A helical minibinder against a chromosome partitioning protein

The target was a chromosome partitioning protein from Alphaproteobacteria, possibly a single domain of it.

Target sequence: MAVISFMTTKGGSGKTTGSILFSTILAEQGASVCMIDADPNQPLVGWSTEALYPSSLTIIGDVHEDNILDMIEEQSAKHMFVVIDLEGSANLSTGYALTQSDLILIPLQPSKLDANEAAKTLKFILRQEKSSGKTISARAFWARTQAAYITRSTHDIGSQFEEAGIRFLKTSLIEREAFRGIFNYGRTLENLTNQQVPSLKKAKENATSFTNEIISLLKENRT

The site lay where the target's C-terminal helix met the helix bearing L26 and Q29, a strand carrying F81, and nearby loops. It combined hydrophobic side chains with polar and charged ones. The binder was a 65-residue miniprotein that faced this surface with two helices.

Starting binder sequence: MEFDIELLDALLNALSDLLNFFLDDGDGRFSPEQRQRPRRRFERAERRFERERRRRRRRRRRRRR

Co-folded model of the target and the binder:
Amino acid sequence: MAVISFMTTKGGSGKTTGSILFSTILAEQGASVCMIDADPNQPLVGWSTEALYPSSLTIIGDVHEDNILDMIEEQSAKHMFVVIDLEGSANLSTGYALTQSDLILIPLQPSKLDANEAAKTLKFILRQEKSSGKTISARAFWARTQAAYITRSTHDIGSQFEEAGIRFLKTSLIEREAFRGIFNYGRTLENLTNQQVPSLKKAKENATSFTNEIISLLKENRT
Amino acid sequence: MEFDIELLDALLNALSDLLNFFLDDGDGRFSPEQRQRPRRRFERAERRFERERRRRRRRRRRRRR
């Protein structure tokens, strides 16, 4: 019933970490979640082949422009949340997902910022708004941050997004061994152990705050 | 259409309350009954959502036949 897309800038990363954290936090609470792997490299499908995750989480792949609209409609009728993991390319599948989503989430990584790619992403979103006649609700968030790491270039690109009308989440995803552990061990934060990763409690708090902020935005967008 | 909006809003409220409780209970300060209240609210909202979802799937199958 709620459709959320995670979309990175071209050449960026962090979308799959964000989409898995959001989806698995909800699924571990028993929410019905479908993740649609719309990235040609299929990182979610790859993860799911050996991962341990709740039965309330469904992961589907084999997504292309010919089926993505029907897939979103079908899955949104079956699940509480549909979470789409998008490639950062300006293509038909991405455009369809943007116009069908209740919220778009755009990770930005301080160490991998590219002002030209950020500008292309913003321009693509604006063009989708014009062509569809729909307002696209989007938020950016900082991914793989260190707690005290803010540079001039992160401020400048952050301002570029805000001038284009894309606000940031208050919650950043901190760079953490536990988040890498999800992929390295094929686990969720709930079924990782302190022997596998350090600071698991803080990782759960970071990811839960991130997830709760997204839920709050979904509530606002429906009034 | 309006029922769907109200149902999803109730579910999001219950889920947000549950997640906020999880964050607040980091030190294990709350009683078992305090932990069960947000869980029960969410479970009620989820059961209501699931009933409506099943009812709509049956309507769609009838229309396609």

All structures and binding outcomes described here were computed, and none was measured. Each mutant was compared with the working design, the best one found up to that point.

1. With L18A and N20S installed, the mutant was predicted to be an inferior binder and was set aside. In the binder's first helix, L18 had rested against target Q29, and N20 had hydrogen-bonded to target N212. Shortening both side chains may have put these partners out of reach, but the mutant could not be placed reliably, and neither edit was tested alone.

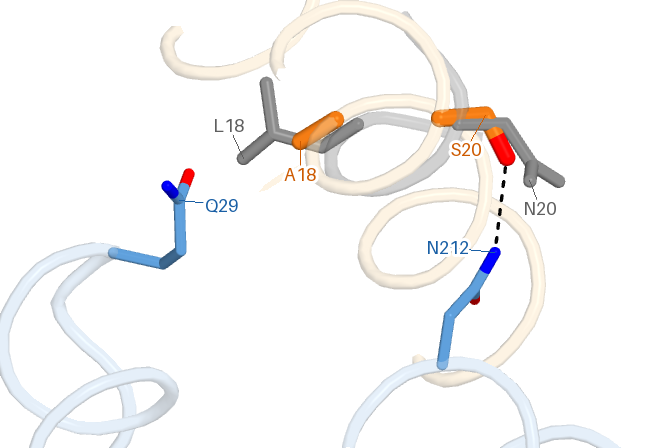
Binder edits L18A and N20S are shown with target Q29 and N212, with old side chains in gray, new ones in orange and target residues in blue. The close-ups each come from a single predicted structure, whose polar contacts are dashed; the text follows the consensus of the predictions, so the two can differ.

2. Here F49L kept predicted binding about steady, and the working design retained its phenylalanine. On the binder's second helix, F49 had lain against target M80, whereas leucine touched target M1. One greasy contact with a methionine apparently substituted for another, suggesting that an aromatic ring was not essential there.

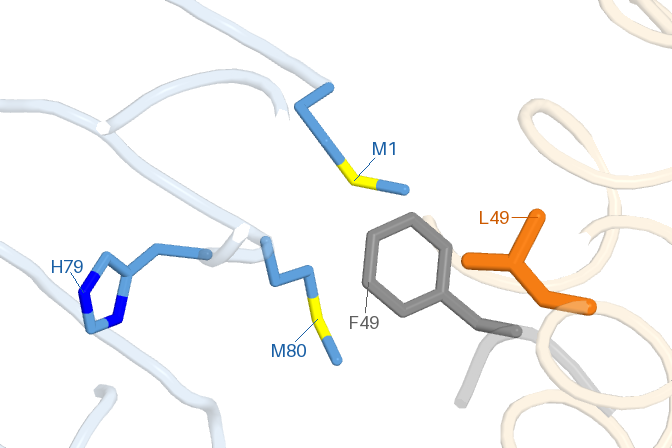
Binder edit F49L is shown with target M1, H79 and M80.

3. The edits L19T and R53Y were evaluated together, and the prediction was unfavorable, so both were dropped. Binder L19, in the first helix, had sat against target T208, T211 and N212, while R53, in the second, had met target A77 and K78. No dependable binding mode emerged. Threonine is smaller and more polar than leucine and less suited to a helix, which could have weakened the interface, although the tyrosine may also have contributed.

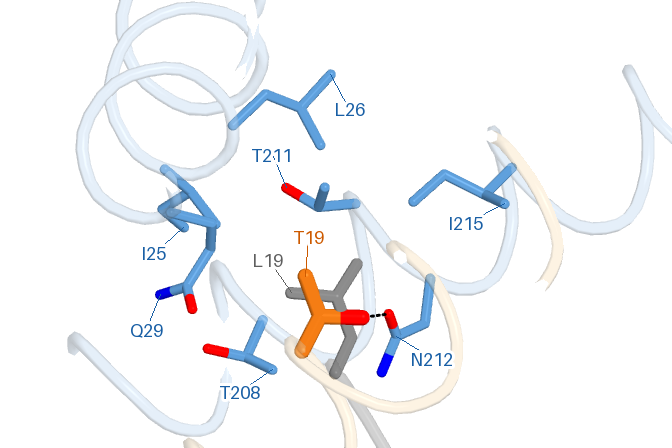
Binder edit L19T is shown with target I25, L26, Q29, T208, T211, N212 and I215.

4. The next edit was S16N, which gave a predicted tighter binder and became part of the working design. Serine in this first-helix position had hydrogen-bonded only to target N212. Asparagine bonded to both the side chain and backbone of N212, reached target S216 and K219, and touched I215. Its longer amide side chain, able to donate and accept hydrogen bonds, seemed well matched to this polar stretch of the target's C-terminal helix.

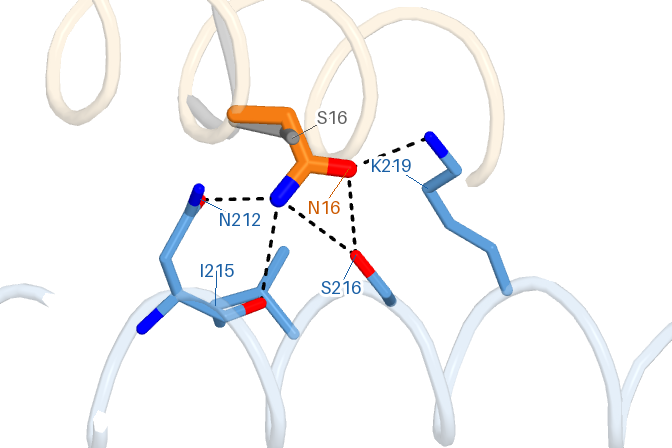
Binder edit S16N is shown with target N212, I215, S216 and K219.

5. With G26A installed, the model gave a roughly equivalent binder, and the edit was not kept. This residue, in the loop after the binder's first helix, hydrogen-bonded through its backbone to target K201 as either glycine or alanine, which probably explains why the methyl group mattered little. Elsewhere, binder F42 lost contact with target M80 at no evident cost.

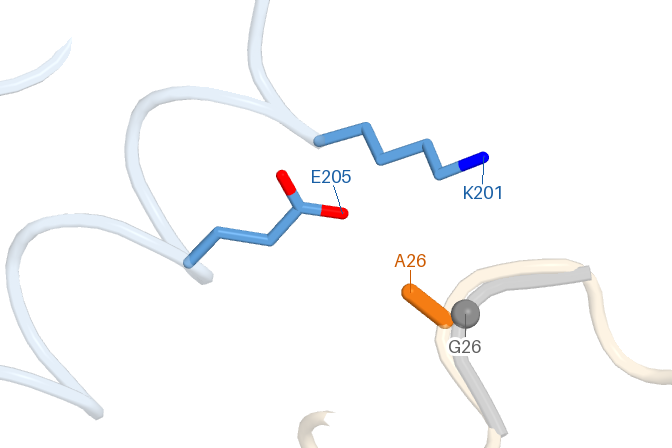
Binder edit G26A is shown with target K201 and E205.

6. Here L19E, F42W and R53L together lowered predicted binding sharply and were discarded. Binder L19 had covered target T208, T211 and N212. On the second helix, F42 had touched target A31 and M80, and R53 had hydrogen-bonded to the backbone of target A77. The mutant's position on the target was uncertain. Burying a charge in place of L19 would be costly, but the bulkier tryptophan or the loss of arginine's hydrogen bond could also have been responsible.

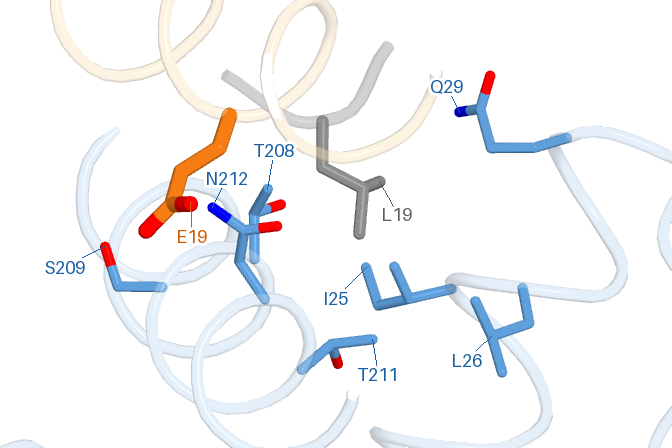
Binder edit L19E, laid onto the earlier design's pose, is shown with target I25, L26, Q29, T208, T211 and N212.

7. L19F was evaluated alone, and the prediction was favorable, so it joined the working design. Phenylalanine kept leucine's contacts with target T208, T211 and N212 and extended to I25, L26 and Q29, bridging the two target helices. Binder L23 also gained target S209 and F49 met M80, while N16 left I215 and F42 left M80. The space between the helices appeared to favor a large nonpolar group, consistent with the poorer mutants containing threonine or glutamate there.

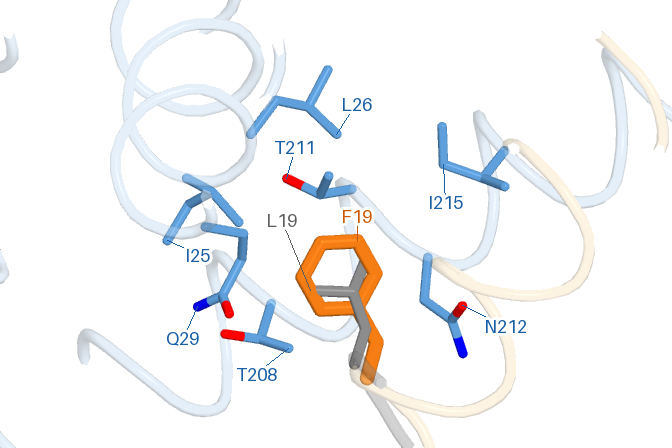
Binder edit L19F is shown with target I25, L26, Q29, T208, T211, N212 and I215.

8. The next mutant combined N16S, L23K and R39Q; it was predicted to bind far more loosely than the working design and was rejected. Binder N16 had hydrogen-bonded to target N212, S216 and K219, L23 had lain along E205, T208 and S209, and second-helix R39 had bonded to Q29. No reliable complex was obtained. Serine had already proved the weaker choice at position 16 in the predictions, but the effects of a charge at 23 and a shorter side chain at 39 could not be separated from it.

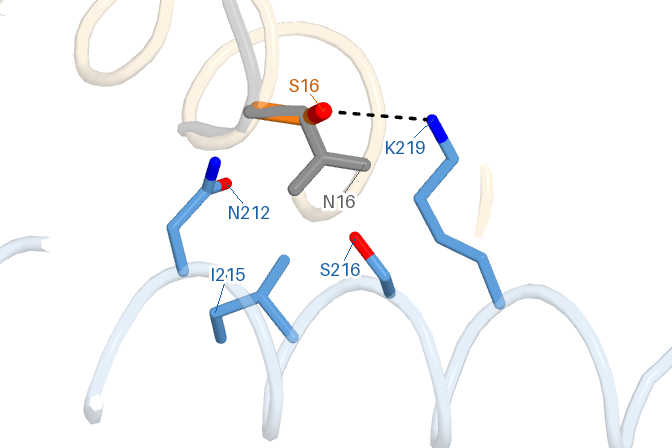
Binder edit N16S is shown with target N212, I215, S216 and K219.

9. With N20T, E46R and R57L installed, the mutant was predicted to be a superior binder, and all three were carried forward. Binder T20 preserved the hydrogen bond to target N212. On the second helix, R46 leaned on target M80 as glutamate had, and position 57 made no persistent contact before or after. Binder F22 moved from target K204 and T208 to Q29, N16 settled against K219, and R39 lost its bond to the Q29 backbone. These rearrangements did not clearly explain the gain or single out an edit.

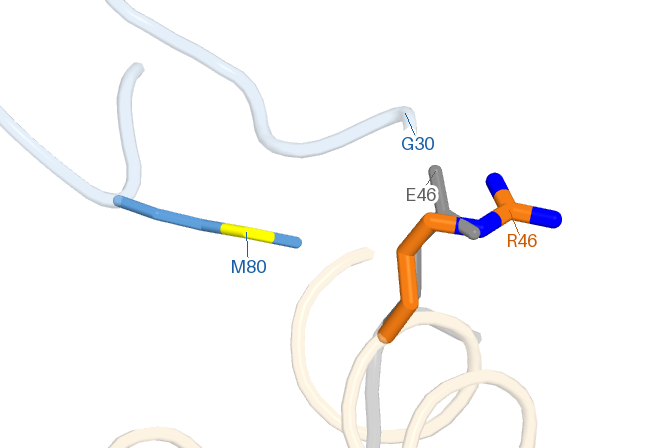
Binder edit E46R is shown with target G30 and M80.

10. Here L12M and F49W lowered predicted binding greatly, and neither was kept. Binder L12, in the first helix, had nestled among target F81, I215, L218 and K219, whereas methionine met only I215 and S216. Tryptophan at 49 kept target H79 and M80 but lost M1. The whole binder shifted: L8 and the D9 salt bridge moved from target R222 to K219, and L7 replaced L11 against M80. Losing leucine's fit in the hydrophobic patch was a plausible cause, though the larger ring at 49 might equally have displaced the binder.

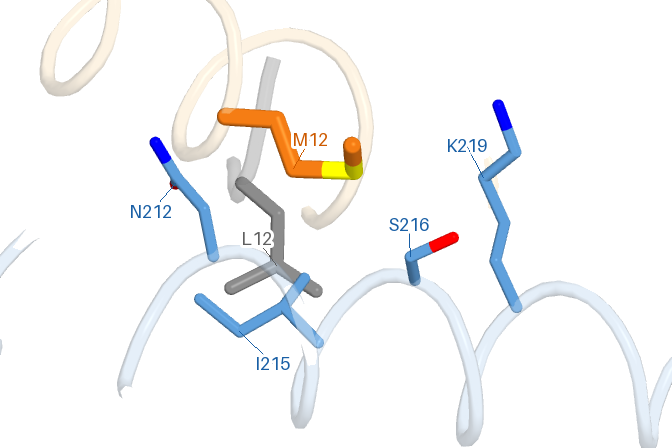
Binder edit L12M is shown with target N212, I215, S216 and K219, with the old binder laid onto the new pose.

11. The first-helix edits I5E, L11I and N13Y were evaluated together; the prediction was strongly unfavorable, and the working design stood. Binder I5 had only grazed target R222, L11 had rested on M80, and N13 had hydrogen-bonded to K219. The model could not settle on a bound arrangement. Isoleucine branches close to the backbone and tyrosine is much larger than asparagine, so either might have fitted poorly, but no single cause was established.

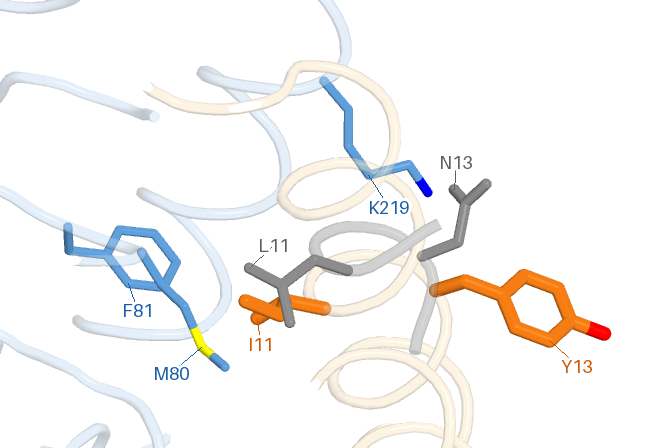
Binder edits L11I and N13Y, laid onto the earlier design's pose, are shown with target M80, F81 and K219.

12. The lone edit D4H gave a binder predicted to be far looser than the working design, and it was discarded. Binder D4 had made no lasting contact with the target, yet the mutant could not be positioned with any certainty. The contacts did not explain this. Aspartate often stabilizes the start of a helix, so an effect on the binder's own structure was one possibility.

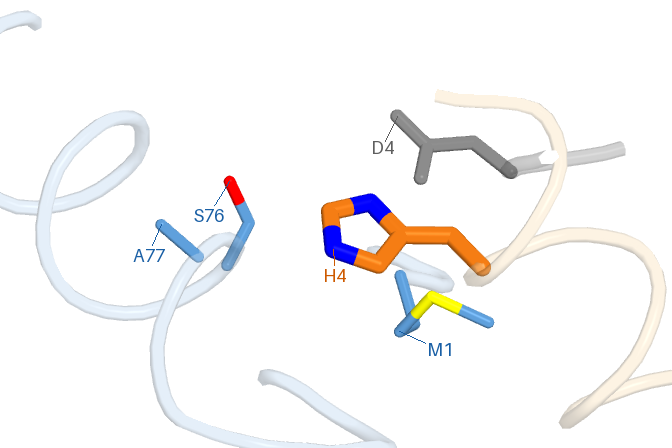
Binder edit D4H, laid onto the earlier design's pose, is shown with target M1, S76 and A77.

13. With F42M and R53A installed, the mutant was expected to be an inferior binder and was not pursued. The ring of binder F42 had covered target Q29, G30 and A31, whereas methionine merely brushed Q29. Alanine at 53 gave up arginine's contact with target K78, and binder F22 swung from Q29 to T208. Both edits thinned the second helix's contact with the target, which probably accounted for the decline.

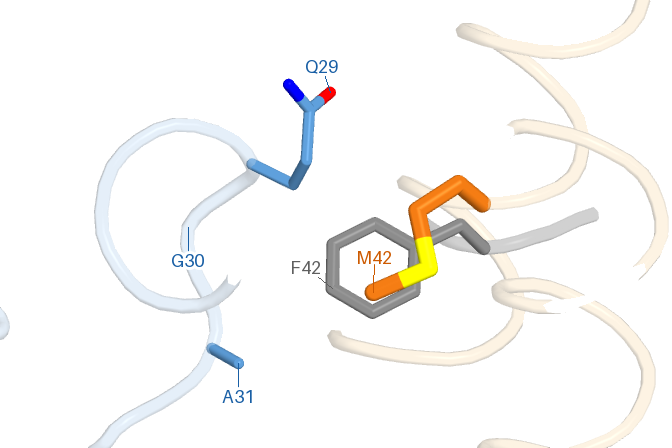
Binder edit F42M is shown with target Q29, G30 and A31.

14. Here F22H and R46W lowered predicted binding, so the working design was unchanged. Binder F22, late in the first helix, had rested on target Q29, which the smaller, more polar histidine scarcely reached. Tryptophan at 46 kept target M80 and added S32. That extra contact did not yield a net gain, perhaps because it could not offset the loss at Q29 or the removal of arginine's charge.

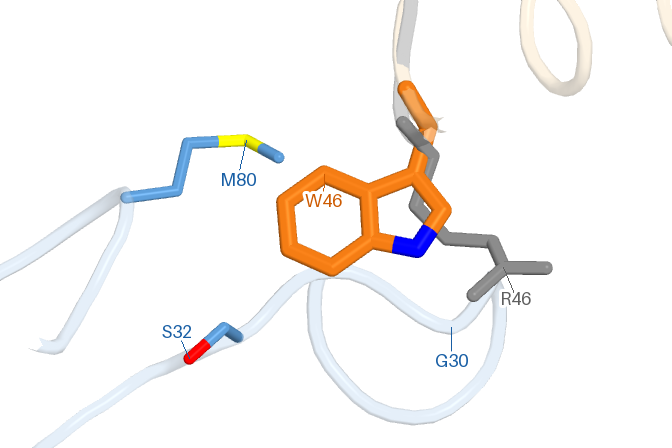
Binder edit R46W is shown with target G30, S32 and M80.

15. I5E and L8F were evaluated as a pair, and the favorable prediction brought both into the working design. Near the start of the binder's first helix, L8 had touched target M1 and R222; phenylalanine kept these and reached A2, M80 and F81, apparently filling the hydrophobic surface more fully. Position 5 went from a glancing contact with target R222 to a backbone hydrogen bond with it. The edits were not separated, but the result suggested that I5E alone had not caused the decline of mutant 11.

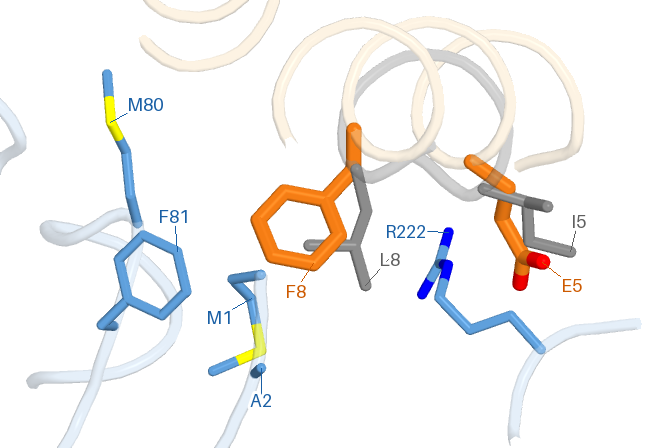
Binder edits L8F and I5E are shown with target M1, A2, M80, F81 and R222.

16. The next mutant carried M1K and L11A; it was predicted to bind more tightly and became the working design. The binder's N-terminal methionine had made no stable contact, whereas lysine hydrogen-bonded to the backbone of target R222. Alanine at 11 largely withdrew from target M80, which binder F42 now touched. Binder R46 left M80 to bond with the G30 backbone, E50 also left M80, and R53 traded its bond to the K78 backbone for contact with target M1. The new terminal bond, extra room around M80, or both may have helped.

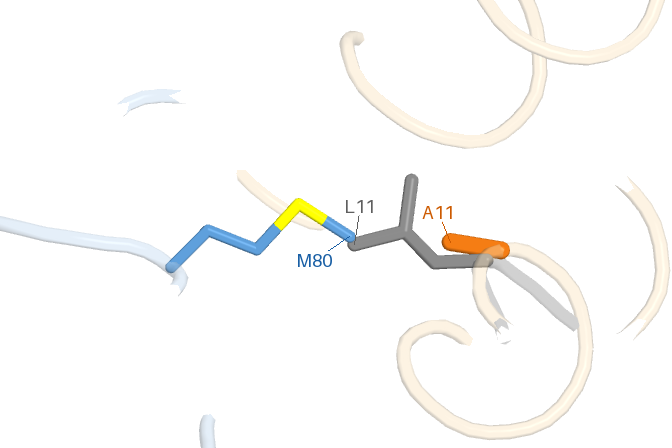
Binder edit L11A is shown with target M80.

Mutant 16 was the best design overall, with a confidently modelled interface and predicted binding far better than that of the start. It carried M1K, I5E, L8F, L11A, S16N, L19F, N20T, E46R and R57L.

Final binder sequence: KEFDEELFDAALNALNDLFTFFLDDGDGRFSPEQRQRPRRRFERARRRFERERRRRLRRRRRRRR

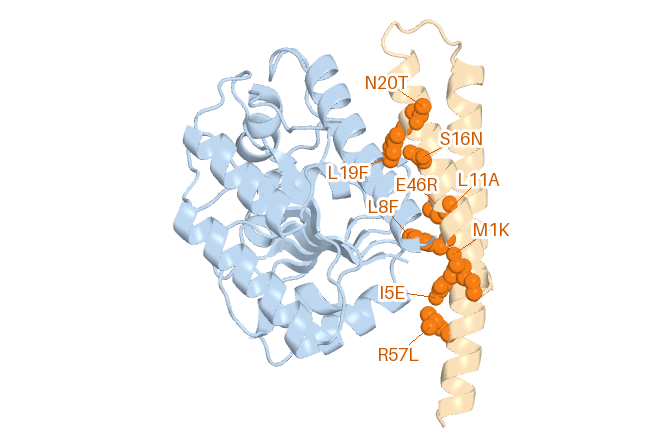
The whole final complex is shown with the target in pale blue, the binder in pale orange and the side chains that differ from the start as orange spheres.

For this target, the predictions favored a first helix with a hydrophobic face and a polar edge. Binder F8 covered the patch around target M80 and F81, L12 and L15 lay against F81 and I215, and F19 bridged the target helices. Along the edge, binder N13, N16 and T20 hydrogen-bonded to the stretch from target N212 to K219, while K1, E5 and D9 engaged R222. The clearest single-edit preferences were an aromatic ring at binder position 19, asparagine over serine at 16, and aspartate over histidine at 4.

Evidence from combined edits favored keeping leucine at binder positions 12, 18 and 23, phenylalanine at 22 and 42 beside target Q29, and arginine at 53. Position 11 could be small, and 49 accepted phenylalanine or leucine. The predictions argued against polar or charged residues at 19 and against tryptophan at 42, 46 or 49, although these appeared only alongside other edits. Added bulk was favored where it spread over nonpolar target surface while preserving the existing fit.